# A minibinder against a bacterial reverse transcriptase-like protein

The binder covers a patch near the N-terminus of the target, a bacterial reverse transcriptase-like protein. Two short helices and their neighbouring loops present leucine, isoleucine and phenylalanine side chains, bordered by glutamates and lysines. The starting design, 80 residues long, meets this surface mainly with helix 1, helix 4 and the loop that follows it.

Target sequence: MSRIVKDSKVLGGKPHIRGTKIPCELILELLASGNSFKEICEEFPKITEEDIQATLSYALDLMKRETIPLPVPKKGLVIYIDGASRGNPGPAGVGVIIYDEKKKLVDELCEYIGKTTNNVAEYQALLIALERARSLGTETLTVYSDCELLVRQMAGEYRVKDRTLKDFYQKARGNLKNFKKVDIRHIARGRNKRADRLANKGINLKG

Starting binder: MFKMLLAALKFFKKYISPESAEEIERELRELSAAGTPPDKEFWKLAFKRMPSQVLDVLEDFASLSKNPHMKEMAEFLKKR

Folding the sequences together gives this model.
Amino acid sequence: MSRIVKDSKVLGGKPHIRGTKIPCELILELLASGNSFKEICEEFPKITEEDIQATLSYALDLMKRETIPLPVPKKGLVIYIDGASRGNPGPAGVGVIIYDEKKKLVDELCEYIGKTTNNVAEYQALLIALERARSLGTETLTVYSDCELLVRQMAGEYRVKDRTLKDFYQKARGNLKNFKKVDIRHIARGRNKRADRLANKGINLKG
Amino acid sequence: MFKMLLAALKFFKKYISPESAEEIERELRELSAAGTPPDKEFWKLAFKRMPSQVLDVLEDFASLSKNPHMKEMAEFLKKR
């Protein structure tokens, strides 16, 4: 079980050390103020060095997923997406991988998105990818998906009949207007393995 | 103790007014310079306007310390 947990009764769900109400941010503040692991553990014997390391790992993971944009090539981005669920519906995750035009890694992310269907998870992967691409400041992008339904629906070739899916579809269509050009293409599932692994990793972040 | 209290204040000051945070920090630094531990009057002033969930975190933070002055702070907060 994770050493870092969330509870709405602890500062509205801020991550904290299991078995305490001590937020990770407070531990980080103690460290940033010049207190060592040893000093913290001696003052608070119930807090272990492993707890402090887990706090740092949690913070590092957030920084890897957060909003410090790398310089974006003027020629645009290439993005691979996947949505996965354990059951239909079931616990679901998103995987997104972003490359520049020269195939250098710009960003990657995974996220737990709650319980949903496979098709909704695929659309949420698209939405998250479009939002991240917007924050990176690109004017153009190509998105690869192994979900043929999503690709054909976004191309206007298939009608979206499901009401829940239609809401996500409309949001995705709206987000396309934030870019000069978006090209959404289908790829075989075997060529989307890294995004698939990230999506499954996202399911495991459920906690 | 004062080093950790000043660090904790940096975390908690986003939940209180800037004016209160400056006053609390000034009082803590004066107590530190004098070698005088915080007392109940300091705690009443410092924590008067903090939200309940913040006070719960402070209580737990103080209760987990082996420092006797921190445990007194925890007992004060527990009785609120």

All structures and binding outcomes here are computed, and none has been checked by experiment. Mutations are always in the binder, and each round builds on the best design so far.

## Helix 1 and the target's helices

Round 1 tests K10N, and the variant is predicted to bind about as strongly as the starting design. Binder K10, in helix 1, rests against target E29, and asparagine does the same. The positive charge therefore seems dispensable, even beside a glutamate. The starting design stays in place.

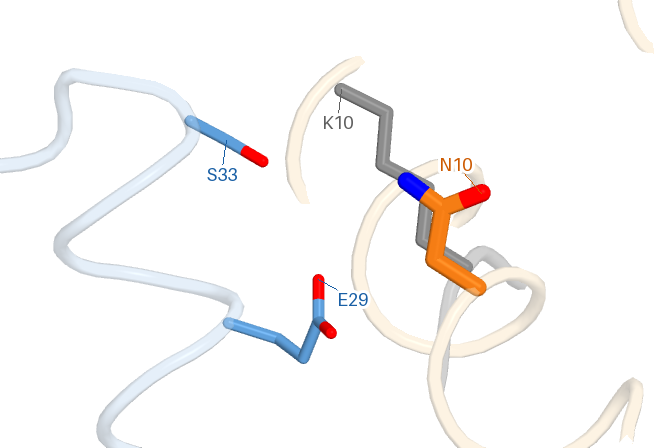
K10N beside target E29 and S33, with the old side chain in gray, the new one in orange and target residues in blue. Each close-up shows one of several predicted models, with close polar atoms joined by dashes; some don't hold up in repeat predictions, and the text doesn't count them.

In round 2, the predicted effect of A7D+A8V+F12D on binding is a large reduction. In helix 1, A7 sits against target E29 and L30, A8 grazes target L26 and L30, and F12 grazes target L26. The variant has no reliable bound structure. Aspartates near leucines and a glutamate are a plausible cause, though the three mutations cannot be separated.

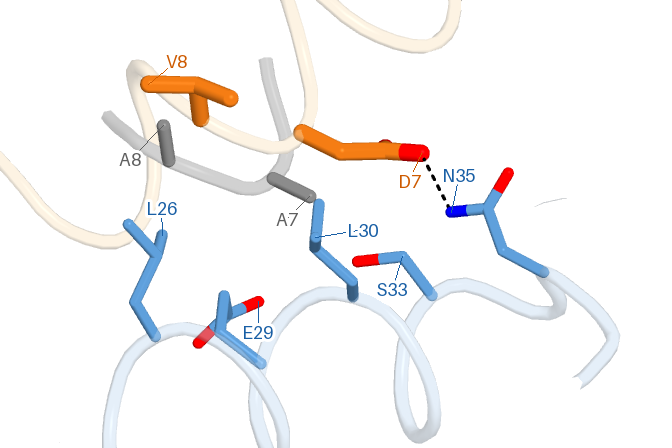
A7D and A8V with target L26, E29, L30, S33 and N35.

Round 3 makes M4F, and the predicted affinity improves. In helix 1, methionine reaches target L30, N35, E39, I40, E43 and F44, whereas phenylalanine settles on just N35, E43 and F44. Binder K3 also moves its hydrogen bond from the backbone of target G34 to N35. A rigid aromatic ring may fit beside target F44 better than a flexible chain, despite touching fewer residues. M4F is carried forward.

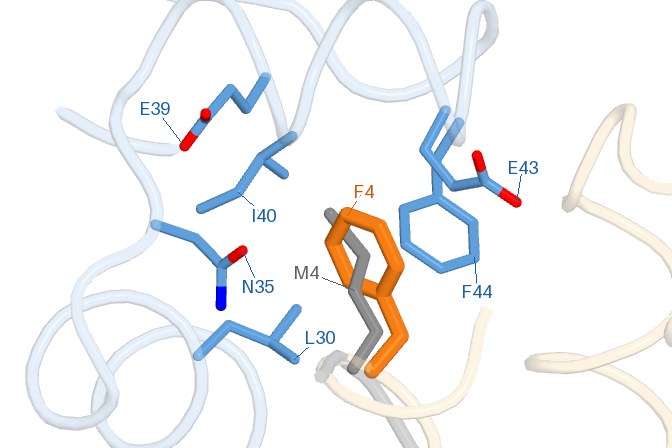
M4F among target L30, N35, E39, I40, E43 and F44.

## Helix 4 and its neighbours over the target's loops

The computed outcome of round 4, Y15D+V57Q+K66H, is a large loss of binding. Y15 in helix 1 and V57 in helix 4 both cover target L11, and V57 also meets target P23. Loop residue K66 hydrogen-bonds to the backbone of target E42 and E43. No dependable pose emerges for the variant, perhaps because polar groups now face the greasy leucine.

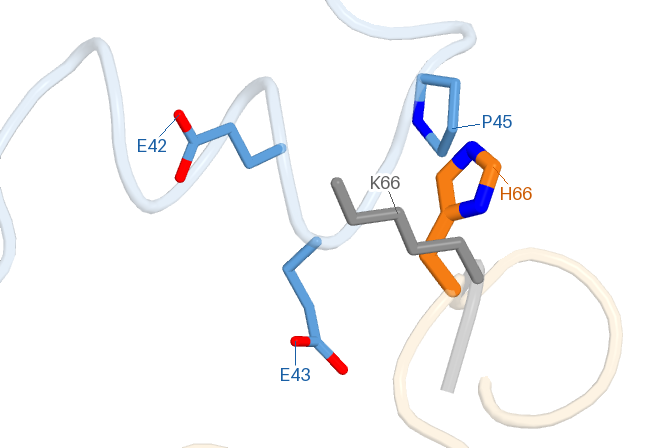
K66H near target E42, E43 and P45.

Round 5 tests A7S+V57F+L64M+M70I, which is predicted to bind far less strongly than the best design so far. Besides A7 and V57, this changes L64, which lies in helix 4 against target T20, I22 and K46, and M70, which skims target E43 from helix 5. The variant cannot be placed with confidence. The new residues are mostly hydrophobic, so shape may be the problem.

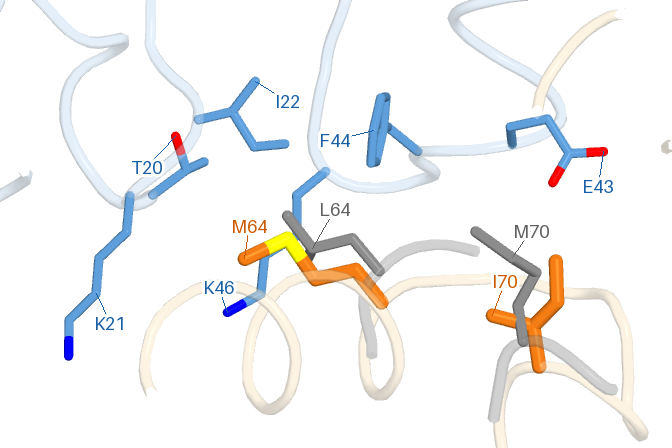
L64M and M70I with target T20, K21, I22, E43, F44 and K46.

In round 6, the predicted effect of K3R+K10L+Q53M+V54D is a steep drop in binding. K3, in helix 1, bonds to target N35 and E39, and K10 touches target E29. In helix 4, Q53 hydrogen-bonds to the backbone of target L11 and G12, while V54 brushes that leucine. The variant's pose is unresolved. Methionine cannot make glutamine's hydrogen bonds, and aspartate puts a charge near the leucine, but neither is tested alone.

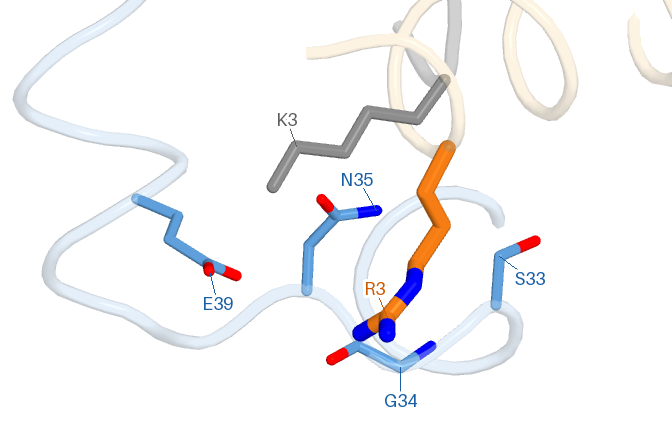
K3R near target S33, G34, N35 and E39.

## Position 61 and the hydrophobic centre

Round 7 makes F61Y, and the predicted affinity is essentially unaltered. Both rings reach from helix 4 onto target I22, L26 and F44. Binder F4 trades target N35 for L30, and K66 adds contact with target E43. The site appears to tolerate the hydroxyl without rewarding it, and the mutation is not kept.

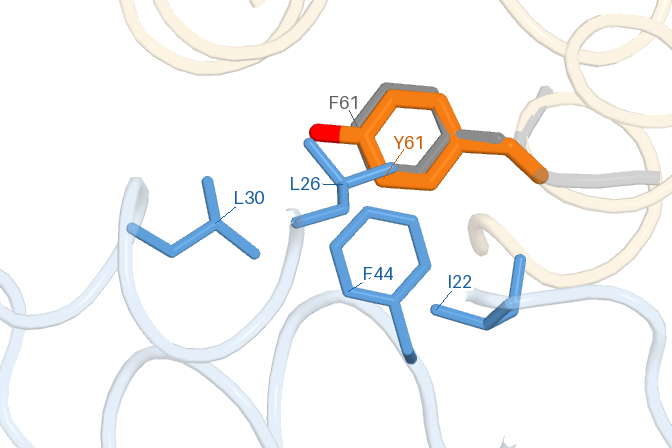
F61Y against target I22, L26, L30 and F44.

The computed outcome of round 8, A7Y+K10A+F61M, is a large loss of binding. Y7 meets target L30 and S33 instead of E29 and L30, A10 loses target E29, and M61 keeps the ring's partners. Although some contacts form elsewhere, binder F11 leaves target L11 and V57 leaves target P23. A bulky residue at 7 may displace the binder, or methionine may fill the centre less well.

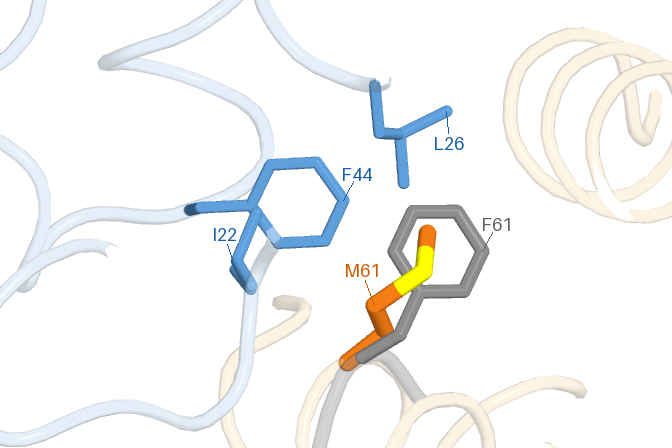
F61M with target I22, L26 and F44, the old binder laid onto the new pose.

Round 9 tests F4R+A7R+D60E, and the variant is expected to bind much more weakly than the best design so far. F4 and A7 adjoin target F44 and L30 respectively, while D60, in helix 4, hydrogen-bonds to the backbone of target K21. No convincing complex is found. Arginines may suit this partly nonpolar area poorly despite nearby glutamates, and the longer E60 may overshoot its partner.

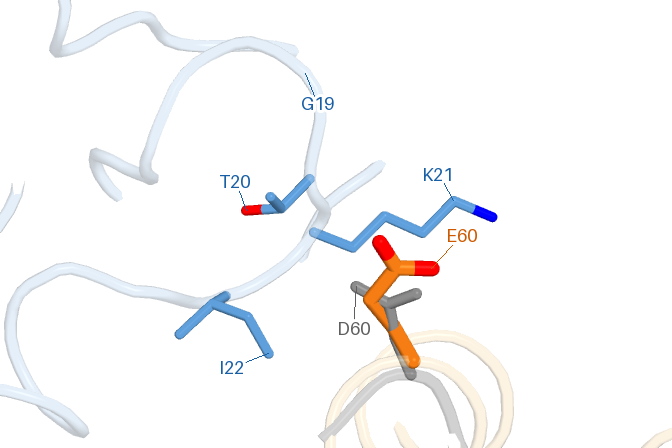
D60E beside target G19, T20, K21 and I22.

In round 10, the predicted effect of K44E+F47K+Q53N+F61Y on binding is an improvement. In helix 3, position 44 stays off the target and K47 now just reaches target R132. N53 gives up glutamine's backbone hydrogen bonds and only grazes target L11. Y61 keeps the same partners as phenylalanine, and K66 gains contact with target E43.

These contacts do not explain the gain. F61Y alone is neutral, so the other mutations or their combination presumably matter. All four are carried forward.

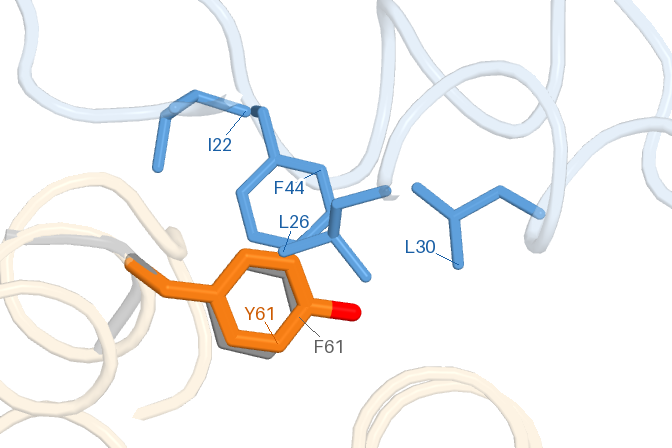
F61Y with target I22, L26, L30 and F44, the old binder laid onto the new pose.

Round 11 makes A7V+K47Y+D60E+Y61R, and the predicted affinity is badly compromised. Beforehand, A7 touches target L30, K47 skims target R132, D60 bonds to target K21, and Y61 covers the hydrophobic centre. The variant has no trustworthy pose. A charge among target I22, L26 and F44 is a likely liability, though the other mutations may contribute.

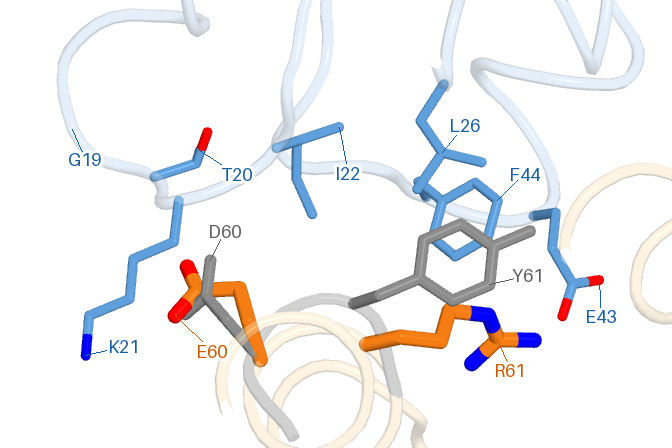
D60E and Y61R with target G19, T20, K21, I22, L26, E43 and F44, the variant laid onto the earlier design's pose.

## The aromatic contacts and the acidic edge

The computed outcome of round 12, F4D+F11L+E19K, is a severe loss of binding. F11, in helix 1, spans target L11, P23, E25, L26 and E29, while E19 in helix 2 only brushes target R134. The variant's position on the target is uncertain. Both helix 1 mutations remove a ring, and D4 would bring a negative charge close to target E43.

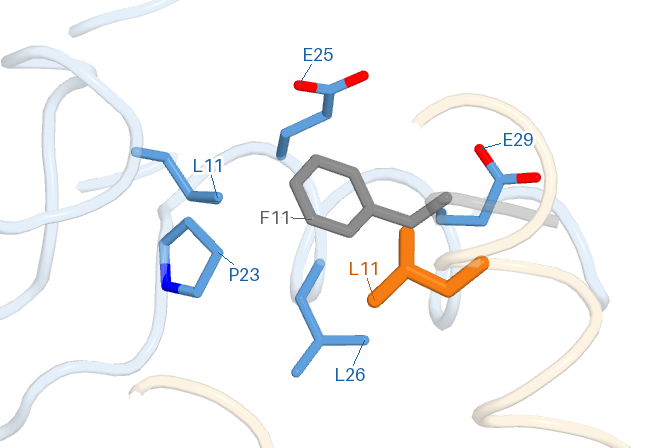
F11L with target L11, P23, E25, L26 and E29.

Round 13 tests F4I+D56P+L64F+S65A, which is predicted to bind far less strongly than the best design so far. I4 exchanges target N35 for L30, P56 leans on target K21, and F64 adds target F44 to leucine's contacts. In the loop, A65 loses serine's hydrogen bond to target E43, and binder K3 loses its bond to target N35. The missing bonds, the lost ring at 4, or a proline distorting helix 4 could each outweigh the added packing.

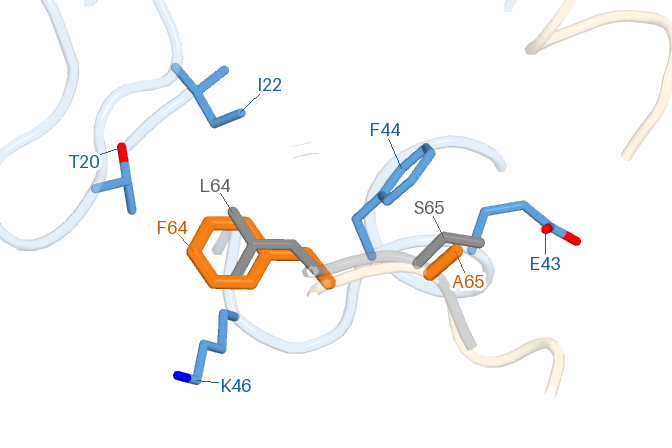
L64F and S65A with target T20, I22, E43, F44 and K46.

In round 14, the predicted effect of S17K+E23F+Y61L on binding is a reduction. Loop residue S17 has a backbone hydrogen bond to target S135 that disappears with lysine. Position 23, in helix 2, stays clear of the target. L61 still meets target I22, L26 and F44, but may fill the space less fully than a ring. The cost could come from either end of the interface.

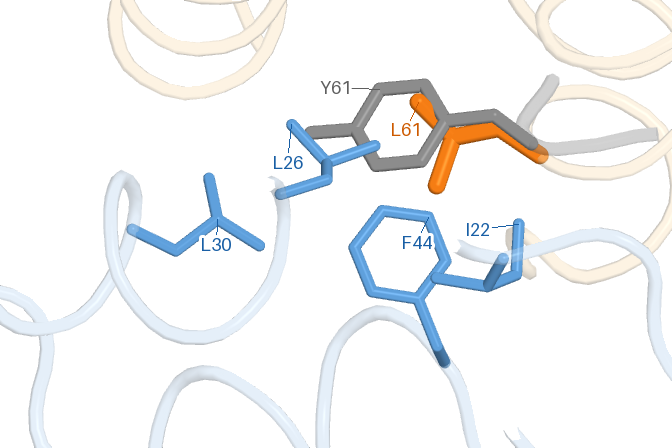
Y61L against target I22, L26, L30 and F44.

Round 15 makes R49I+L64Y+K66R, and the predicted affinity falls sharply. In helix 3, I49 loses arginine's salt bridge to target E131. Y64 retains target K46 but leaves T20 and I22. R66 retains target P45 but loses E42 and E43, including the backbone hydrogen bond. Each mutation sheds contacts, so the loss may well be shared.

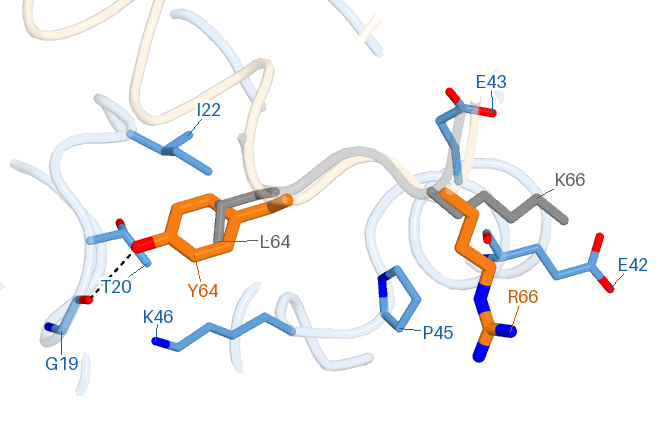
L64Y and K66R with target G19, T20, I22, E42, E43, P45 and K46.

The computed outcome of round 16, F4N, is a large loss of binding. Asparagine hydrogen-bonds to target N35 and touches L30, but abandons E43 and F44. Binder K3 also loses its hydrogen bond to target N35 and its salt bridge to E39. This single mutation suggests that a small polar side chain cannot replace the ring's packing, even when it finds a hydrogen-bond partner.

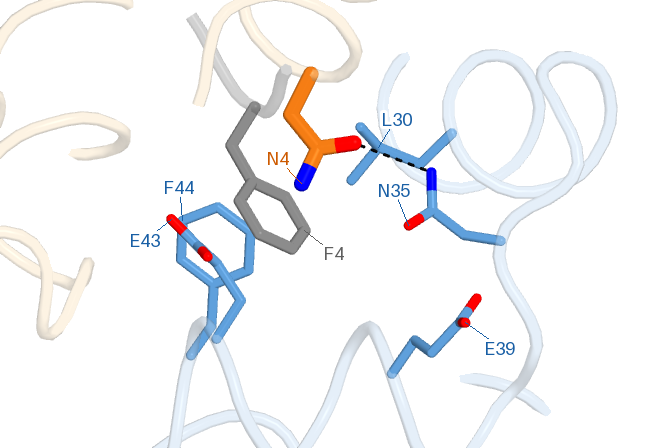
F4N among target L30, N35, E39, E43 and F44.

## Helices 2 and 3, and the rim of the interface

Round 17 tests P18S+K40E+A46N, and the variant is predicted to bind more strongly than the best design so far. Position 18 in helix 2 and positions 40 and 46 in helix 3 make no lasting target contact before or after. Binder N53 now rests on target L11, but it also does so in round 14, so the contacts leave the gain unexplained. An indirect effect on the binder's fold is possible. All three are carried forward.

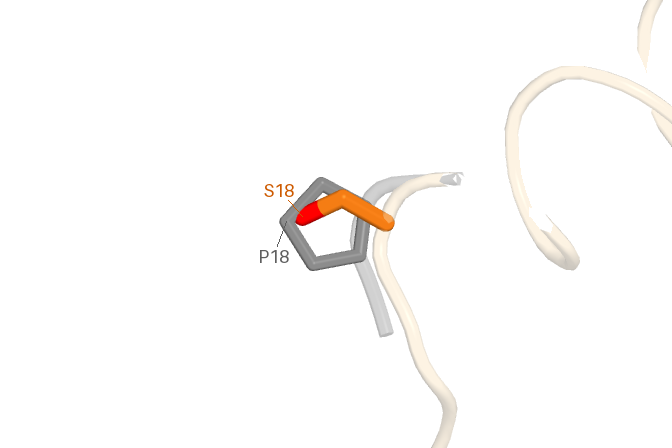
P18S, with no target residue close enough to be drawn.

In round 18, the predicted effect of K3S+A7H+V54M on binding is a large reduction. S3 loses lysine's contact with target N35. H7 presses on target L30 and S33, which alanine only skims. M54, like valine, just grazes target L11, while binder N53 loses its hold there. Crowding at 7 or the shorter reach at 3 may be responsible.

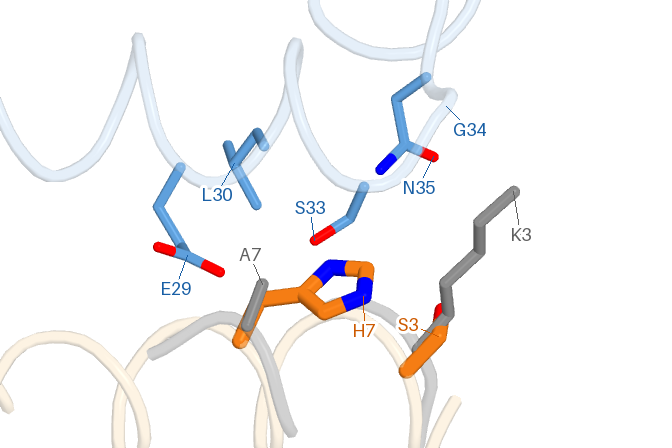
A7H and K3S with target E29, L30, S33, G34 and N35.

## The whole interface

The best design overall comes from round 17 and carries M4F+P18S+K40E+K44E+A46N+F47K+Q53N+F61Y. Its modelled interface is confident, and it is predicted to bind far better than the start.

Final binder: MFKFLLAALKFFKKYISSESAEEIERELRELSAAGTPPDEEFWELNKKRMPSNVLDVLEDYASLSKNPHMKEMAEFLKKR

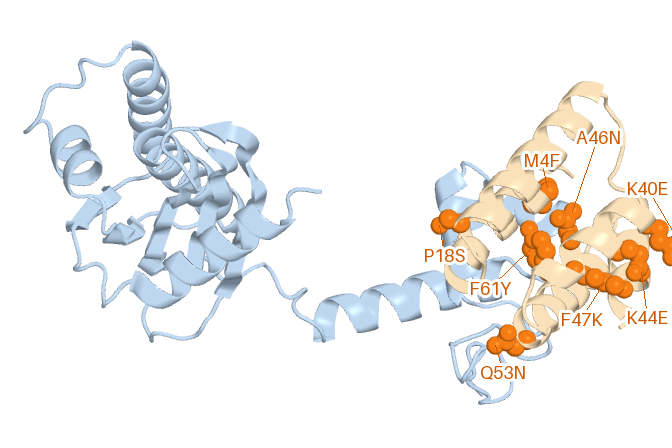
The final complex, with the target in pale blue, the binder in pale orange and side chains that differ from the start as orange spheres.

The predictions favor aromatic side chains over the target's hydrophobic patch. The clearest case is binder F4, on target L30, E43 and F44, which does better than methionine and far better than asparagine. Position 61 takes phenylalanine or tyrosine against target I22, L26 and F44. F11 covers target L11, P23, E25 and L26, with Y15 and V57 also on that L11, and L64 lies on target T20, I22 and K46.

Around this core, the favored designs keep polar partners. Binder K14 pairs with target E25, D60 with the backbone of target K21, S65 with target E43, and K66 with the backbone of target E42 and E43. Position 10 tolerates asparagine, and the glutamine hydrogen bonds at 53 are dispensable.

The predictions argue against charged or small polar residues in place of the rings, proline in helix 4, and replacing A7, V57, D60 or L64. Apart from F4N, those warnings rest on combined mutations, so they are less certain for any single position.